# Changing a minibinder against the acetylase RimI

The target is ribosomal protein S18 acetylase RimI from Paenibacillus: MPIHIRETRSEDLKQLTALMHDYVVGFYNNPWPGDQAIELLINNLLEQQIGTQFVAEEDGKLIGFATLFFTYSTMKAERVTIMNDLFVTEAFREGETEANLFACCQQYTHEHGCAYMSWITAVTNERAQQLFDRLGAKRGDWVNYSI

The starting design is a 77-residue minibinder: SRRIEVVDEKEARELAEELLRRGFKVVEFYLFEGGLHYVAVLVNEETGDRHVILFKKDDSEENRRVAEWLEELARQN

A model of the two together, with the target as the first chain:
């Protein structure tokens, strides 16, 4: 069955919430913010004001997604995107779906006149780092902090 | 409205041909530096509809011919 990548639709809400649960809780082992909070976020992203999401589907089932947020580079005085999420379920990770989702994010960033797309990955996640290297990504030289 | 599709080069050619018949024009064609996919952007200027076609670059003759065809169309606009 072919895998289709497309922008999200309002009909995706329940499946995408479940897929994001697999991502947040299953993959990252983080606490779940709650269905209502996640569904509100998805609905805000559907409006494409704060960003957007893409999904990968096979035969009506969502098997991957990506999330982009808009922000700004003050140094360039231009909009940029953050690719906040890029996730494909384990069964589909050895194919091209991650690269295809990435390509959609990159195209969206370009189409909206953004200066660049940026993202982070764990220093221990060698698989993701190798994927992004193959996709032509440039490794950063900044340390990421939070409080 | 806006549509994005990731397809192979045969499907890219067929979709682009159909969109051209519907009054779309290829307004942009590119490959990101280091990127794996060609990107064709087609717009129907009367309706404002936008269709984005991504297809993987490879070394096949058909792939190259489709890319060259779309690139030439983009240069005409």
């Amino acid at each position: 069955m072919p895998i289709h990548i497309r922008e999200t639709r309002s009909e995706d809400l329940k499946q995408l919430t479940a897929l994001m649960h697999d991502y947040v809780v299953g993959f990252y082992n983080n606490p779940w913010p709650g269905d209502q909070a996640i569904e509100l976020l998805i609905n805000n992203l559907l409006e494409q004001q704060i960003g957007t999401q893409f999904v990968a589907e096979e035969d009506g089932k969502l098997i991957g997604f990506a999330t982009l947020f808009f922000t700004y580079s003050t140094m360039k005085a231009e909009r940029v995107t953050i690719m906040n999420d890029l996730f494909v379920t384990e069964a589909f990770r050895e194919g091209e779906t991650e690269a295809n989702l990435f390509a959609c994010c990159q195209q969206y960033t370009h189409e909206h006149g953004c200066a660049y797309m940026s993202w982070i990955t764990a220093v221990t996640n060698e698989r993701a780092q190798q994927l992004f290297d193959r996709l032509g990504a440039k490794r950063g030289d900044w340390v990421n902090y939070s409080i | 409205s806006r549509r994005i599709e990731v397809v192979d080069e045969k499907e890219a050619r067929e979709l682009a041909e159909e969109l051209l018949r519907r009054g779309f024009k290829v307004v942009e064609f590119y490959l990101f530096e280091g990127g794996l996919h060609y990107v064709a952007v087609l717009v129907n200027e009367e309706t404002g509809d936008r269709h984005v076609i991504l297809f993987k670059k490879d070394d096949s003759e058909e792939n190259r011919r489709v890319a060259e065809w779309l690139e030439e169309l983009a240069r005409q606009n």

The site combines a helical face of the target, including N100, A103, Q107 and E111, with neighbouring strand residues such as E7 and F54. The starting binder meets it mainly through its four strands and a loop.

None of these binders has been made or tested; all structures and effects on binding are predictions. Each mutant is compared with the baseline, the best design up to that point. Changes are always in the binder, and target residues are marked as such.

## 1. How does R2G+I4V fare?

The mutant ranks lower than the starting design. On the first strand, R2 forms salt bridges with target E7 and E111, hydrogen-bonds to target Q107 and rests against target Y108. Glycine keeps almost none of this, while the shorter V4 trades target E7 and F54 for C104. Either change could be responsible.

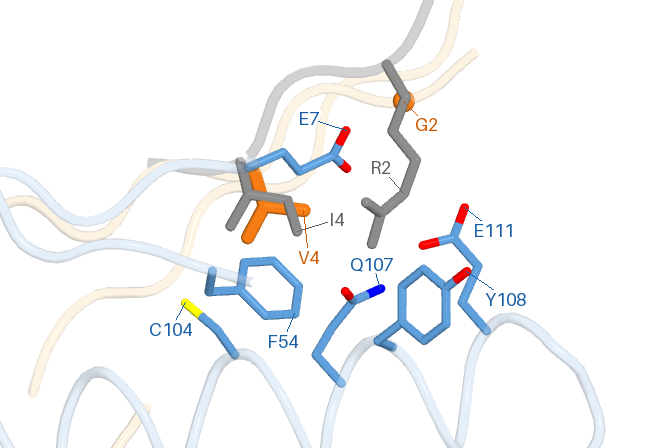
R2G+I4V near target E7, F54, C104 and E111, with old side chains gray, new ones orange and target residues blue. Throughout, dashed lines are the polar contacts of just the one model drawn; some don't hold up in repeat predictions, and the text doesn't count them.

## 2. What does L54Y do?

It ranks far lower. L54, on the fourth strand, sits against the small target A103. With tyrosine, the complex has no reliable predicted arrangement, so crowding of the target helix by the larger, more polar ring is only a possible explanation.

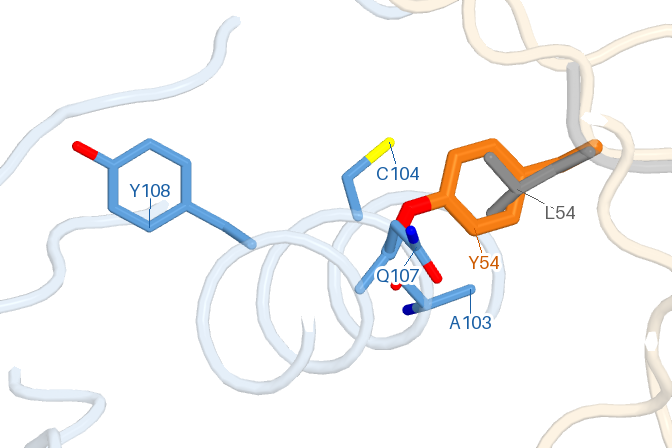
L54Y with target A103, C104, Q107 and Y108.

## 3. Where does R50Y rank?

Lower than the baseline. The fourth-strand R50 forms a salt bridge with target E111, which neutral tyrosine cannot supply. That loss may matter, but the mutant's placement is too uncertain to describe new contacts.

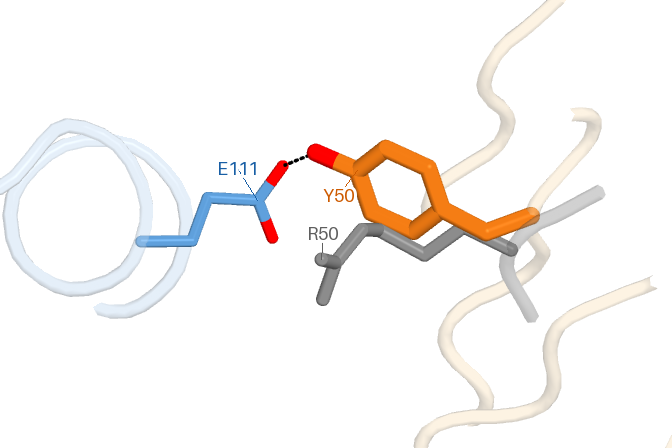
R50Y beside target E111.

## 4. What follows from G34T?

This mutant ranks higher and becomes the baseline. The loop residue only grazes the target, near R134, L135 and G136 before and Q106 and L135 after.

Elsewhere, I4 gains a backbone hydrogen bond to target E7 and contact with target Y108. R2 gains a hydrogen bond to the backbone of target E111, but loses its salt bridge to target E7 and its packing against target Y108 and E111. Threonine may restrict the flexible loop and shift how the binder sits.

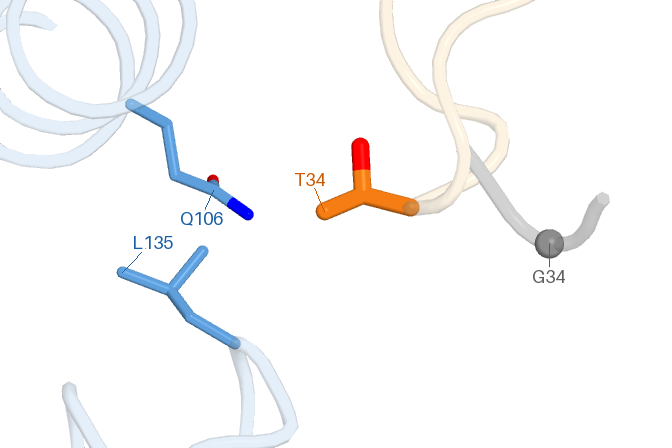
G34T near target Q106 and L135, with the old binder overlaid on the new pose.

## 5. How does K56P compare?

It ranks higher, so K56P joins G34T in the baseline. On the fourth strand, K56 has a salt bridge with target E96, whereas proline merely brushes target N100. The contacts do not explain the gain, though proline's rigidity might suit the local backbone.

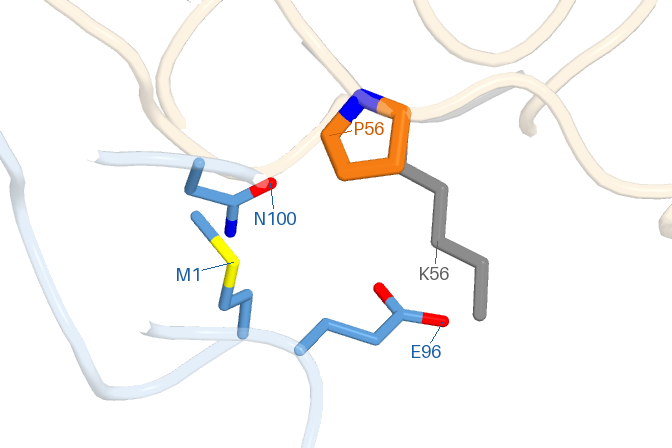
K56P with target M1, E96 and N100.

## 6. What happens with E33L?

The design ranks lower. Loop residue E33 hydrogen-bonds to target Q106. Leucine lies against the same residue but cannot bond to its amide, suggesting that this spot prefers a polar partner.

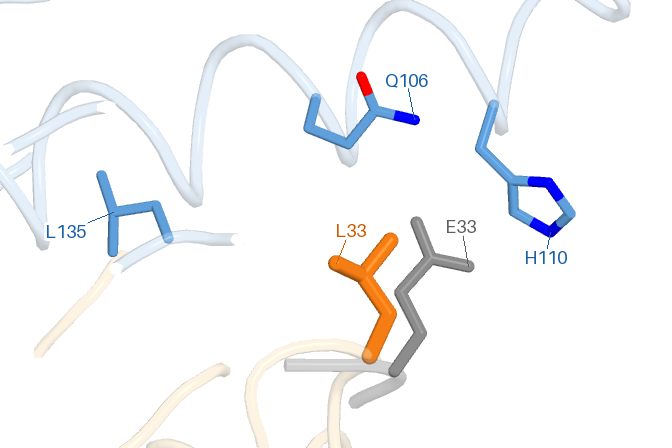
E33L near target Q106, H110 and L135.

## 7. What is the effect of R50N?

R50N ranks lower. The salt bridge to target E111 dwindles to a faint contact, and I4 also loses its packing there, although R2 gains some. Asparagine probably lacks the reach and charge to replace arginine.

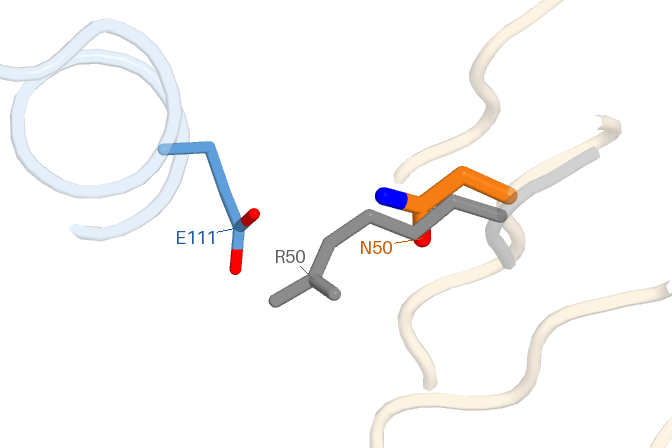
R50N beside target E111.

## 8. Where does R2S+L54F land?

The pair lands below the baseline. Serine loses R2's hydrogen bond to the backbone of target E111, while phenylalanine keeps leucine's partners, target A103 and Q107. Binder I4, V6 and H37 each lose some packing against the helix. The ring may disturb the fit, but its effect cannot be separated from that of R2S.

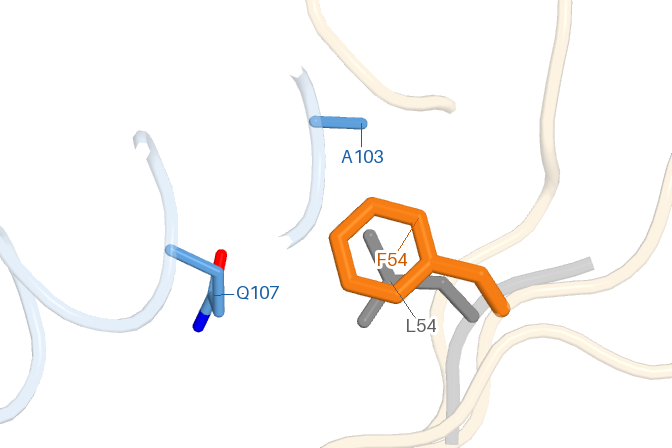
L54F with target A103 and Q107.

## 9. How does L36N fare?

It ranks lower. Loop residue L36 lightly touches target L135, whereas asparagine finds no lasting partner. F32 gains contact with target Q107. These small differences leave the result largely unexplained, though a nonpolar side chain may suit this edge.

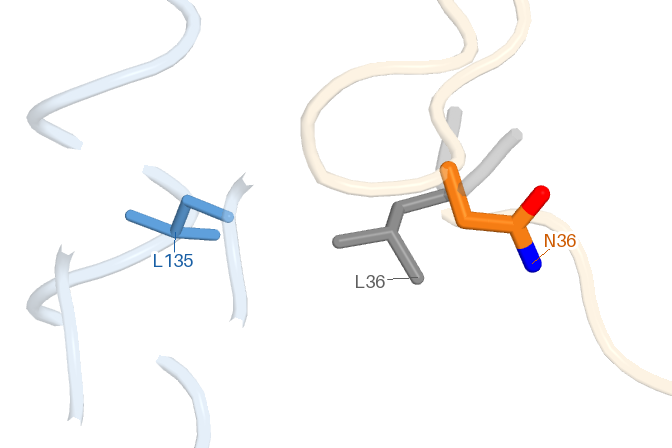
L36N near target L135.

## 10. What does I4H+V6F do?

Together, these first-strand changes rank lower. I4 lies among target F54, C104, Q107, Y108 and E111; histidine adds a hydrogen bond to target E7 but leaves C104. F6 keeps valine's backbone pairing with target I5 and also reaches target A103. The added contacts may not repay the cost of a polar ring in a largely nonpolar patch, or of extra bulk at position 6.

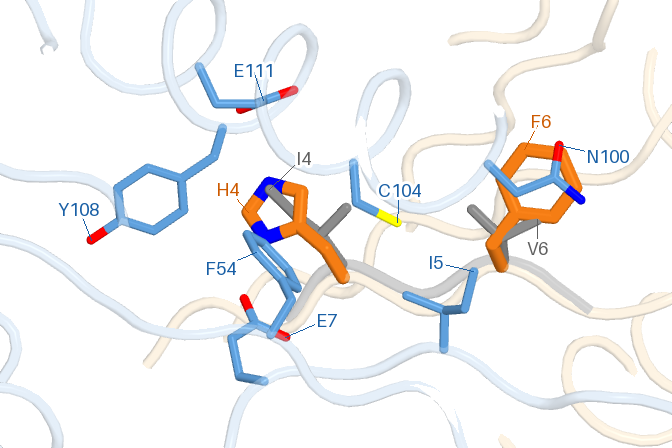
I4H+V6F with target I5, E7, F54, N100, C104 and Y108.

## 11. How does R3K+I4Y compare?

This mutant ranks far lower. Position 3 only skims target E7 with either side chain. Y4 keeps the backbone bond to target E7 and reaches target H112, but loses target C104 and Q107. A poor fit for tyrosine is plausible, although neither change is tried alone.

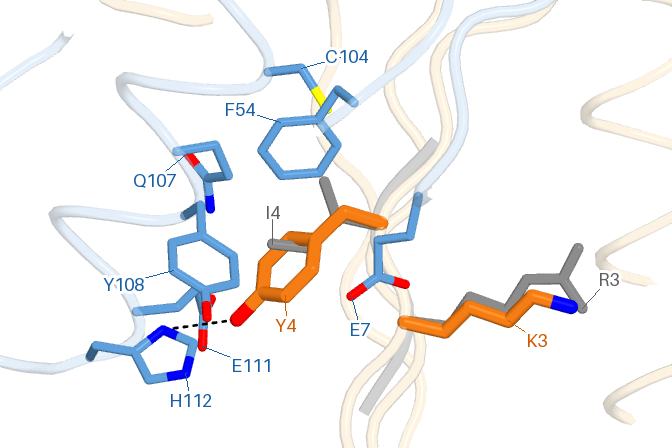
R3K+I4Y with target E7, F54, C104, Q107, Y108 and H112.

## 12. What comes of E5M?

The mutant ranks lower. On the first strand, E5 lies against target H4 and hydrogen-bonds to it, while methionine makes only glancing contacts with target I5, R6 and C104. Binder E11 picks up a bond to target H4, and R2 switches its bond from target E111 to H112. These rearrangements apparently do not replace the original polar pairing.

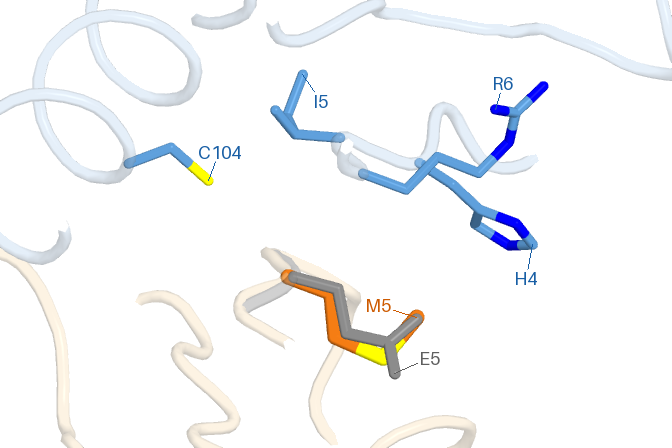
E5M near target H4, I5, R6 and C104.

## 13. Where does F32V rank?

About level with the baseline, which stays as it is. The loop's F32 rests on target A103 and Q106, and valine has no persistent contact. The ring therefore seems to contribute little overall.

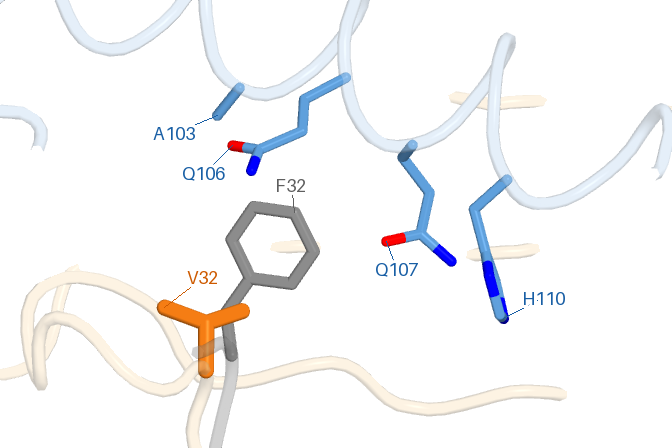
F32V with target A103, Q106, Q107 and H110.

## 14. What happens with R50L?

It ranks lower. Leucine scarcely reaches target E111, and the salt bridge disappears, along with R2's hydrogen bond and I4's packing at that residue. Aromatic, polar and aliphatic replacements have all fallen below arginine, pointing to a preference for a long, positive side chain.

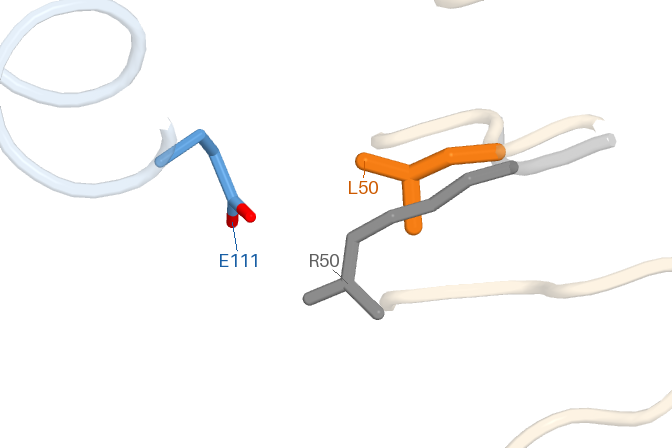
R50L beside target E111.

## 15. How does I4H+E11Q fare?

The pair ranks far lower. Histidine again bonds to target E7, this time giving up packing against target C104, Q107 and E111. Q11, in the binder's first helix, gains contact with target P2, while V52 loses contact with target E111. Every mutant replacing I4 ranks lower, which suggests that isoleucine fits well, although each carries a second change.

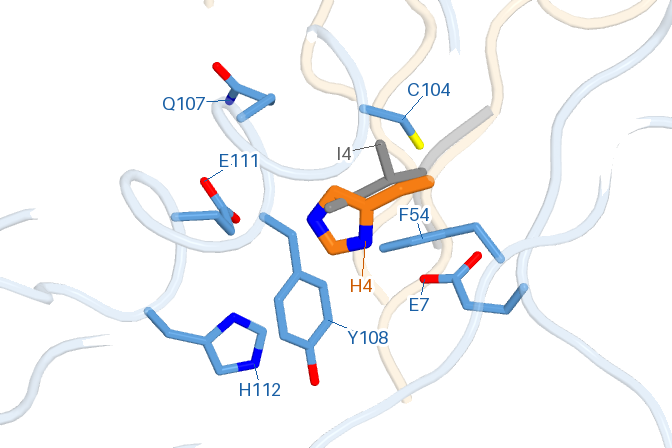
I4H with target E7, F54, C104, Q107, Y108 and E111.

## 16. What is the effect of R2H?

The ranking is essentially unchanged, and the baseline keeps R2. Histidine loses the hydrogen bond to the backbone of target E111 and only brushes target E7 and E111, so that bond appears dispensable.

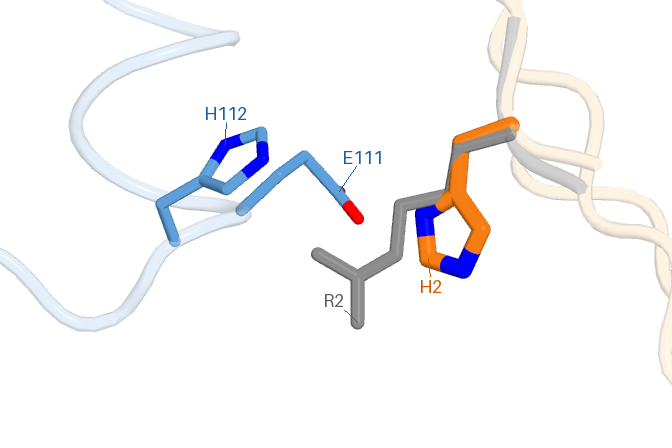
R2H near target E111 and H112.

## 17. What does R2W do?

R2W ranks lower. Tryptophan gives up the same hydrogen bond and settles against target H112. Since histidine loses the bond without penalty, the likelier problem is a bulky, mostly nonpolar ring beside the target's acidic residues.

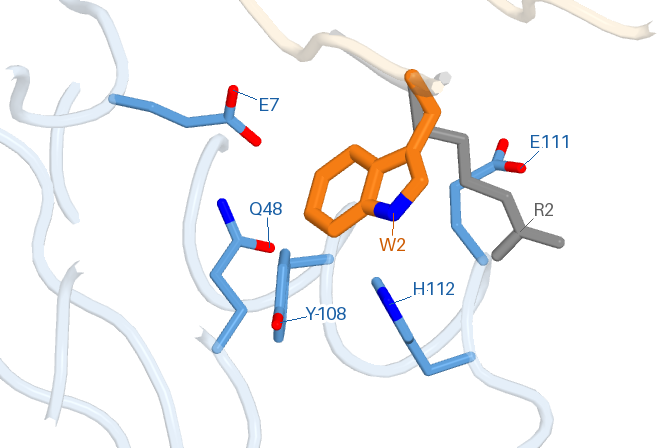
R2W with target E7, Q48, Y108, E111 and H112.

## 18. How does F32N+V52T compare?

It ranks higher, and both changes are kept. N32 retains only slight contact with target A103 and Q106. On the fourth strand, T52 preserves valine's packing against target Q107 and adds a hydrogen bond to target E111. H37 gains packing against target N100, as does R50 against target E111. Threonine offers a hydroxyl in a valine-like shape, a plausible advantage here, but neither change is isolated.

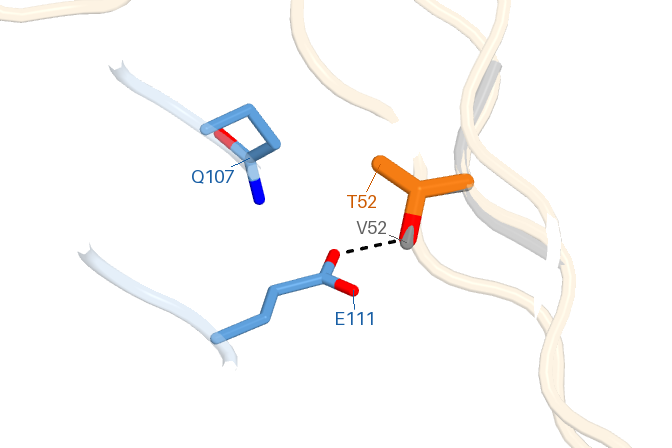
V52T with target Q107 and E111.

## What this target wants from a binder

The best design overall carries F32N+G34T+V52T+K56P: SRRIEVVDEKEARELAEELLRRGFKVVEFYLNETGLHYVAVLVNEETGDRHTILFPKDDSEENRRVAEWLEELARQN

It ranks far higher than the start, and its interface is predicted with confidence.

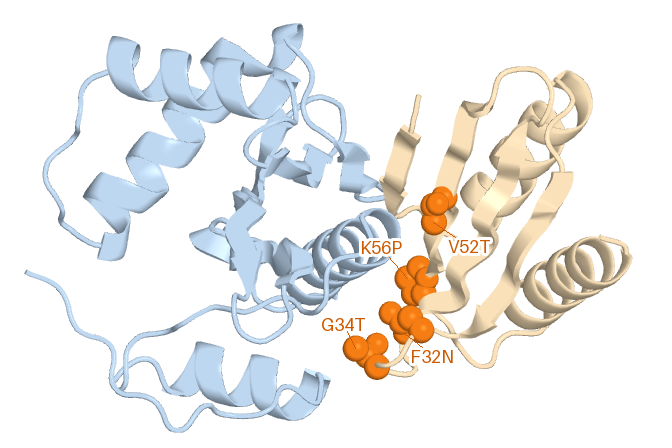
The whole final complex, with the target pale blue, the binder pale orange and the side chains of F32N+G34T+V52T+K56P as orange spheres.

The predictions favor a first strand that pairs with the target's strand, through backbone bonds from V6 to target I5 and from I4 to target E7. Branched, nonpolar side chains at these two positions cover the patch around target C104, while the polar E5 bonds to target H4.

Along the helix, the favored design places positive R50 and hydroxyl-bearing T52 at target E111, with L54 against target A103 and Q107. Y30 and H37 hydrogen-bond to target Q107 and N100 respectively, though neither is varied. At the margins, the predictions prefer E33, T34, L36 and P56, accept arginine or histidine at position 2, and need no ring at position 32.

They disfavor removing the charge at position 50, replacing E5 or E33 with nonpolar residues, and introducing tryptophan at position 2 or tyrosine at position 54. Rings at positions 4 and 6 also look unfavorable, although that evidence comes only from paired changes.